# Side-chain preferences of a nanobody against a YbaK domain protein

The target is a YbaK/aminoacyl-tRNA synthetase-associated domain-containing protein from Alcaligenaceae: MEVHDQLRALLDEQGVTYKLLRHAAEGRSEAVAAIRGTAVGQGAKALVCRVKISSNKRANVLAVFPADRQADLDAIAQACGGKKASLASRELARELTGCEIGAIPPFTFNPDLELLVDSTLGQRYEEIVFNAGRLDASILMRADDYLRLVAPRTAPFSSERAAETASEPQAAAARS

The starting binder is a 112-residue nanobody (VHH): EVQLVESGGGLVQAGGSLRLSCVASGITVSTSILAWYRQPPGNERDWVATINGDRIEYADSVKGRFTVSRDNAKNTLYLQMNSLEPEDTATYYCWDLYNVIWGQGTLVTVSS

Predicted structure:
């Protein structure tokens, strides 16, 4: 079962109200927000991280945060009780999630991938939106329904992005 | 039953203007997320613009030349196209993001 179908089945079985949006395929956060007609900060961005816990133990973490912010890898490591965090390779991310990078929703269906949600998610907008296992489909749902459904570990690991300059833009990749 | 009916397409010279209309029934234009897409001959559909409440977003290729608006009393979405270029030649569709429905489209041909 593809992740998109698995996610919709989960939401349907749990009686969660959500809207399915269909649109042009896009995985970049700013671009997909424009295509959806939503604020960038409504986006729930998901990054697959690998965290070194000890010399012989690592954890895989799906770090979820508002798409107009940037993730602090050191804060992610600290929240997991680890020493260092890095982004997973594209290959590992696909293996762990069953999704292409920009299509990863803020849900895990893999016991080897732990969910970590930034403490600011859902504080500015009643609804969050995310790519739902496909680049051409998004789910819009209430932020508090999401948090109640996934009951995640939370930590303050995101920060506001620095003001963009023409020479060094910090663009959040449009992922899930 | 949701229906979207596009009109206003035609042949226009480069540099000209054209206004497309999308008359909706079964939905309320003012509370829907609606978009314009276009399909150039032999190509896939491309996103043009999205309107959601007071937020209007445009693809880079049309920004500054195209304007989306709506008339809530007529339940109609508009696309005003100015400074048309031959590359704007396409069948134009309006799209309801929630109800997953295309209109029949309206052909715009821009001659050089």
């Amino acid at each position: 079962m593809e992740v998109h179908d698995q996610l919709r089945a989960l939401l349907d079985e749990q009686g969660v109200t959500y809207k399915l949006l269909r649109h042009a395929a896009e995985g970049r956060s700013e671009a997909v927000a424009a295509i959806r007609g939503t604020a960038v900060g409504q986006g729930a961005k998901a990054l697959v991280c690998r965290v070194k816990i000890s010399s012989n133990k690592r954890a895989n973490v799906l770090a979820v945060f508002p798409a107009d912010r940037q993730a602090d890898l050191d804060a992610i490591a600290q929240a997991c009780g680890g020493k260092k965090a890095s982004l997973a390779s594209r290959e590992l991310a696909r293996e762990l999630t069953g999704c292409e990078i920009g299509a990863i929703p803020p849900f895990t269906f893999n016991p080897d991938l732990e969910l970590l949600v930034d403490s600011t998610l859902g504080q500015r907008y009643e609804e969050i939106v995310f790519n739902a296992g496909r680049l051409d489909a998004s789910i819009l749902m209430r932020a508090d329904d999401y948090l109640r459904l996934v009951a995640p570990r939370t930590a303050p690991f995101s920060s506001e992005r620095a003001a963009e300059t023409a020479s060094e833009p910090q663009a959040a990749a449009a992922r899930s | 039953e949701v229906q979207l009916v596009e009109s206003g397409g035609g042949l226009v010279q480069a540099g000209g203007s054209l206004r497309l209309s999308c008359v909706a029934s079964g939905i309320t234009v003012s509370t829907s997320i609606l978009a314009w897409y276009r399909q150039p001959p032999g190509n896939e559909r491309d996103w043009v613009a999205t309107i959601n409440g007071d937020r209007i977003e445009y693809a880079d290729s049309v920004k500054g030349r195209f304007t989306v608006s709506r008339d809530n009393a007529k339940n109609t979405l508009y696309l005003q196209m100015n400074s048309l270029e031959p590359e704007d030649t396409a069948t134009y569709y309006c799209w309801d993001l929630y109800n997953v429905i295309w209109g029949q489209g309206t052909l715009v041909t821009v001659s050089s």

The site comprises target strand residues K19 to R22 and L140, helical residues A34 to R36, and loop residues H23, A24 and G37 to A39. The nanobody's CDR3 lies along K19 to R22, while CDR2 meets the helix and the following loop. In the framework, binder Y37 hydrogen-bonds to the backbone of target A24, and binder W47 rests against target A34 and I35.

Numbering is sequential along each chain and follows no antibody scheme. All structures and binding effects are model predictions, so experiments might find otherwise. Each design is made from, and compared with, the best so far, called the reference.

## 1. T50Y+W95Y

With T50Y+W95Y, predicted binding is weaker. In the starting nanobody, T50 of CDR2 hydrogen-bonds to the backbone of target I35, and W95 of CDR3 to that of target R22. The variant cannot be placed reliably, and this pair alone does not separate the effects of enlarging one side chain and shrinking the other.

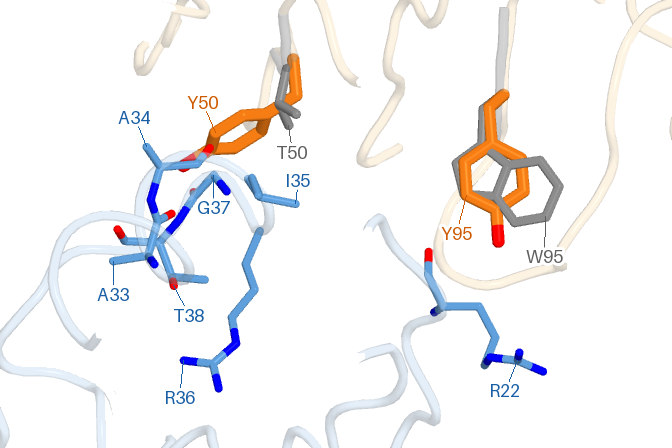
T50Y+W95Y overlaid on the reference pose near target R22 and I35, with old side chains gray, new ones orange and target residues blue. These views use one predicted model apiece and draw its polar contacts as dashes; a bond that most other predictions lack is treated as absent in the text.

## 2. T50E+R55K

The CDR2 pair T50E+R55K lowers predicted affinity. Binder T50 touches target I35 and G37, while binder R55 lies across target G37 to A39. Glutamate adds charge near the target backbone, and lysine lacks arginine's flat guanidinium group. Either might be costly, but the new contacts are uncertain.

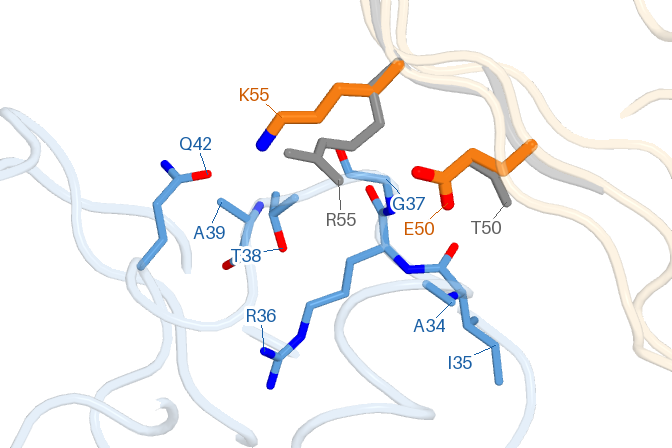
T50E+R55K superimposed on the reference pose beside target A34 to A39.

## 3. L97V

L97V is less likely to bind, by the model. In CDR3, L97 forms a backbone-to-backbone hydrogen bond with target R22 and leans on target R36. Valine has no dependable modelled position, but its shorter, β-branched side chain may reach R36 less well.

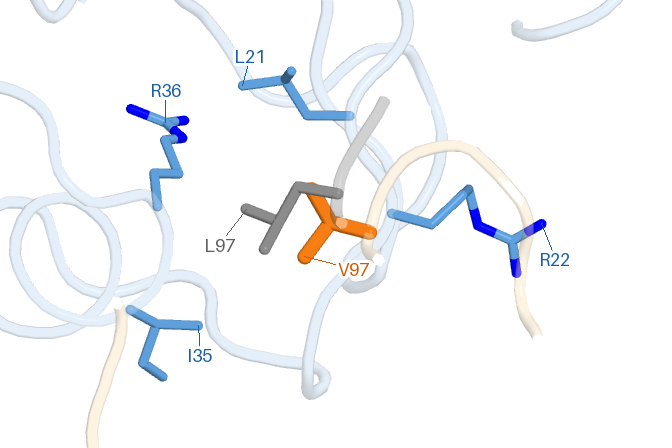
L97V with target L21, R22, I35 and R36.

## 4. T50H+N52R

T50H+N52R is expected to be a weaker binder. The original CDR2 residues hydrogen-bond to the backbone of target I35 and G37, respectively. Larger replacements may not fit so close to the main chain, although the new geometry is unresolved and neither mutation can be singled out.

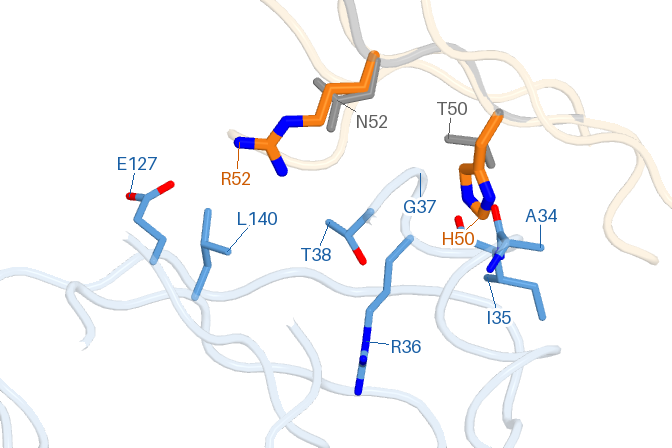
T50H+N52R laid onto the reference pose near target I35, G37 and L140.

## 5. R55H

Predicted affinity is lower for R55H. The long CDR2 arginine spans target G37, T38 and A39, whereas histidine is shorter and mostly neutral. Poorer coverage of this loop is a plausible cause, though the model offers no trustworthy arrangement to check.

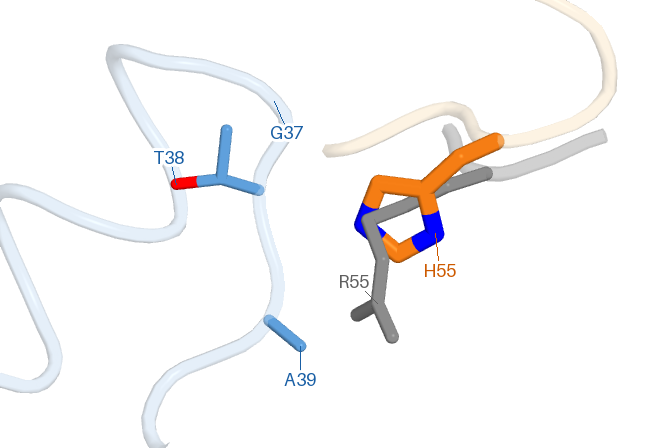
R55H beside target G37, T38 and A39.

## 6. T50Y

T50Y alone weakens predicted binding, and the starting nanobody remains the reference. The tyrosine's contacts cannot be assigned. Designs with tyrosine, glutamate or histidine here all fare worse, suggesting that threonine's small size and hydroxyl suit the close approach to the backbone of target I35.

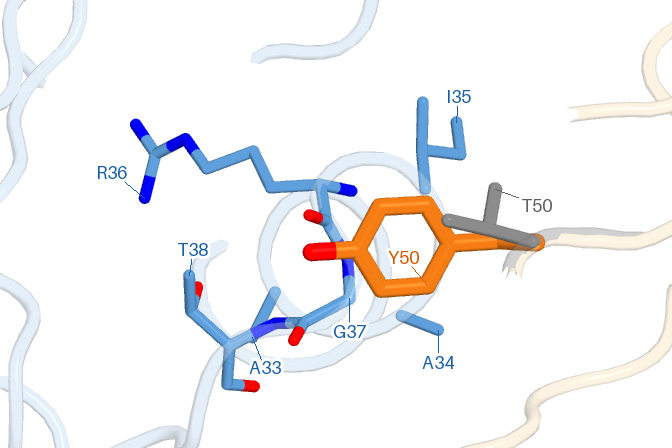
T50Y overlaid on the reference pose among target A33 to T38.

## 7. W95Y

W95Y alone makes predicted binding much stronger and becomes the reference. Like tryptophan, tyrosine lies against target R22 and hydrogen-bonds to its backbone, so the contacts do not explain the gain. The smaller ring may simply fit more comfortably. The loss in design 1 now appears attributable to T50Y, which masks a favorable partner.

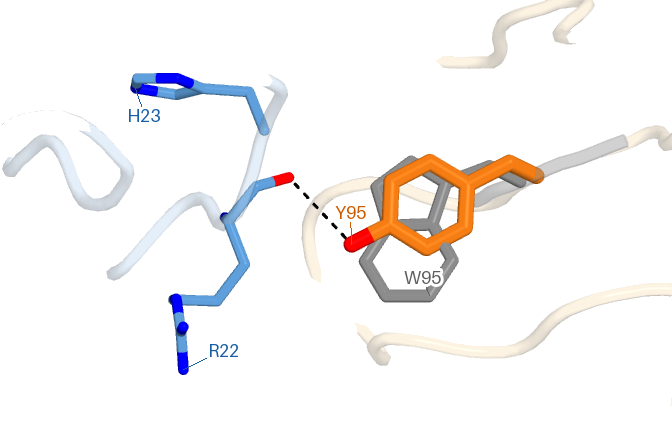
W95Y next to target R22 and H23.

## 8. V100T

V100T raises predicted affinity and is carried forward with W95Y. This CDR3 position touches target R22 both before and after the mutation. Threonine keeps valine's shape but exchanges a methyl for a hydroxyl, which may be a better neighbor for the charged arginine.

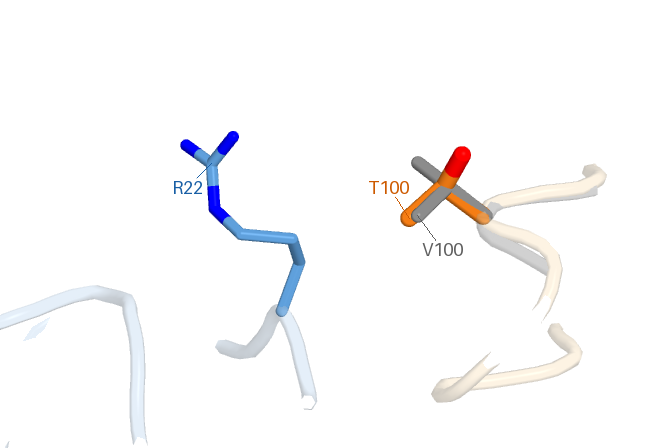
V100T against target R22.

## 9. Y95S

By the model, Y95S is far less likely to bind. Binder Y95 supplies both a ring against target R22 and a hydrogen bond to its backbone. Serine's placement is uncertain, but despite retaining a hydroxyl it is probably too short to fill the same role.

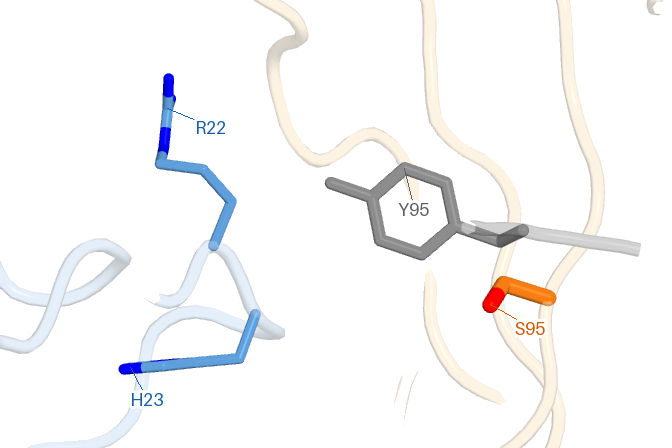
Y95S near target R22 and H23.

## 10. E57L

Predicted binding is much weaker with E57L. In CDR2, E57 contacts target A34, and no reliable complex emerges with leucine. That modest contact does not account for so large a loss. The carboxylate may matter for solvation or for the conformation of CDR2.

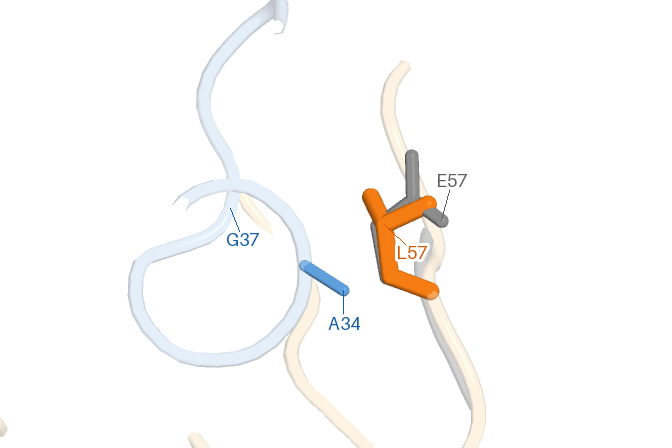
E57L with target A34 and G37.

## 11. I33W

I33W leaves predicted affinity about the same and is not adopted. In CDR1, isoleucine touches target L21, while tryptophan also reaches target L140 and hydrogen-bonds to the backbone of target R36. Elsewhere, binder Y98 gains contact with target L21, but binder T50 stops packing against target I35. These changes may offset each other.

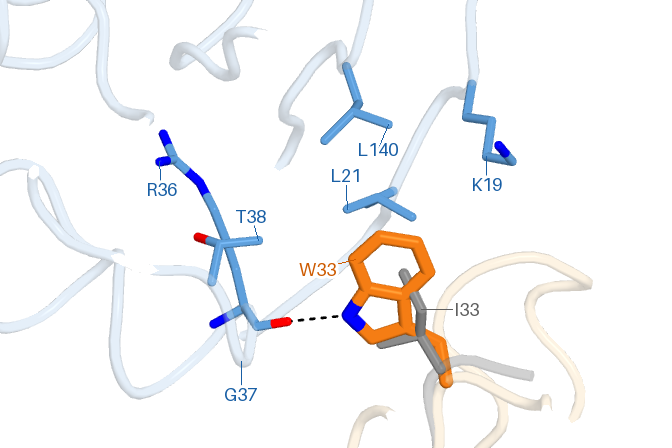
I33W among target L21, R36 and L140.

## 12. I33W+N52H

I33W+N52H is expected to be a stronger binder, and both mutations enter the reference. Binder W33 now nestles against target L21, R36, T38 and L140, and binder Y98 again gains contact with L21. Binder H52 only grazes target G37, giving up asparagine's hydrogen bond to its backbone.

Since I33W alone is neutral, N52H makes the difference in this background, although it is untested by itself. Loosening the hold on G37 may let the large indole settle better.

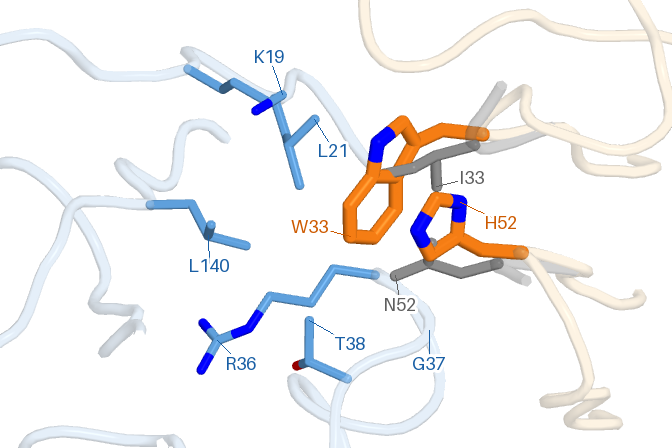
I33W+N52H with target L21, R36, G37, T38 and L140.

## 13. Y95I

Y95I sharply lowers predicted affinity. Isoleucine is hydrophobic but has neither the flat ring nor the polar group that tyrosine offers target R22. Its contacts are undetermined, yet together with Y95S the result suggests that neither aliphatic bulk nor a hydroxyl alone suffices.

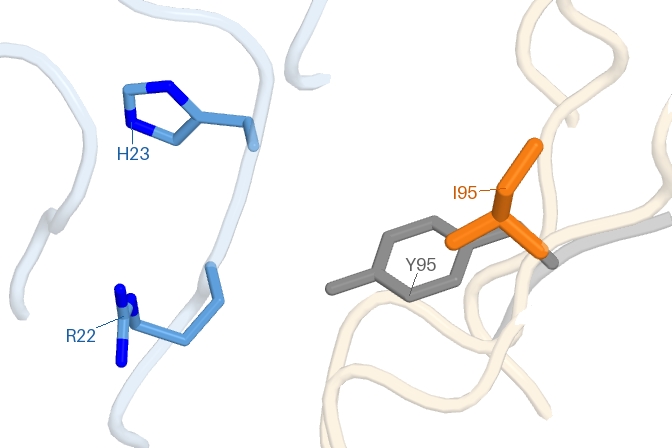
Y95I beside target R22 and H23.

## 14. Y95F+L97N

With Y95F+L97N, the nanobody is much less likely to bind, by the model. Phenylalanine removes the hydroxyl near target R22, and asparagine puts a polar amide where leucine meets target R36. The pose is unsettled, and the paired mutations leave open whether the tyrosine hydroxyl is essential.

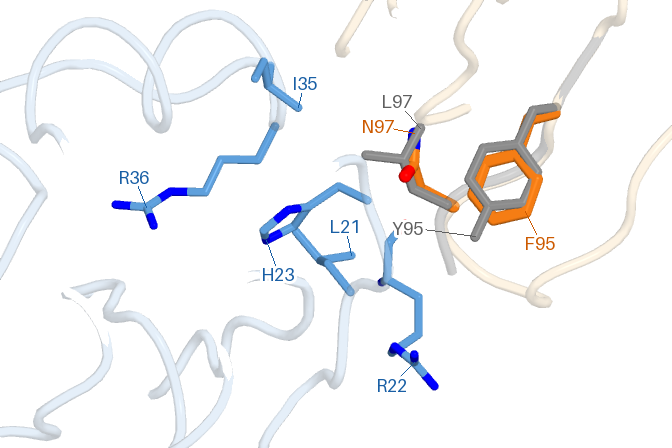
Y95F+L97N near target R22, H23 and R36.

## 15. W33K+L97Y

W33K+L97Y gives far weaker predicted binding, so the reference stands. Binder W33 and L97 both adjoin target R36. Lysine could bring a like charge near that arginine while sacrificing contact with target L21 and L140, and tyrosine could crowd it. Without a credible structure, neither explanation takes precedence.

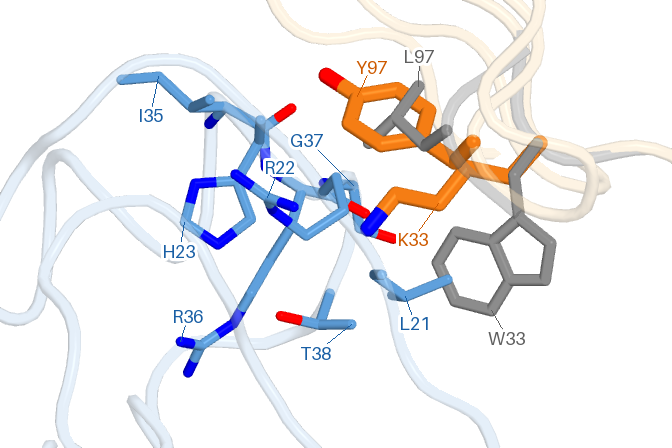
W33K+L97Y with target L21, R22, R36 and T38.

## The final design and what the target favors

The best design carries I33W+N52H+W95Y+V100T, with a confidently modelled interface and much higher predicted affinity than the start.

Its sequence is: EVQLVESGGGLVQAGGSLRLSCVASGITVSTSWLAWYRQPPGNERDWVATIHGDRIEYADSVKGRFTVSRDNAKNTLYLQMNSLEPEDTATYYCYDLYNTIWGQGTLVTVSS

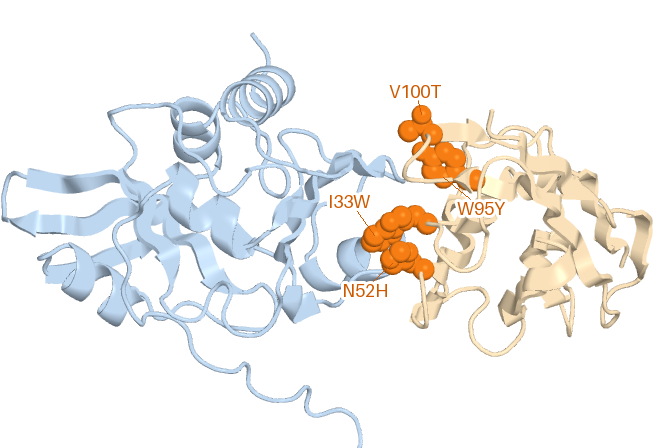
The final complex, with the target pale blue, the binder pale orange and side chains that differ from the start as orange spheres.

The predictions favor a binder that hydrogen-bonds to the target's backbone while packing around its R22 and R36. Beside target R22, they prefer tyrosine at binder position 95, threonine at 100 and leucine at 97, which also reaches target R36. Tryptophan at binder position 33 covers target L21 and L140, but brings a predicted gain only alongside histidine at 52.

Along the target helix and loop, they favor retaining the binder's small polar T50, long R55 and acidic E57. Binder Y37, W47 and Y98 provide aromatic contacts, though alternatives are untested. The clearest changes to avoid are serine or isoleucine at 95 and leucine at 57, followed by tyrosine at 50, histidine at 55 and valine at 97.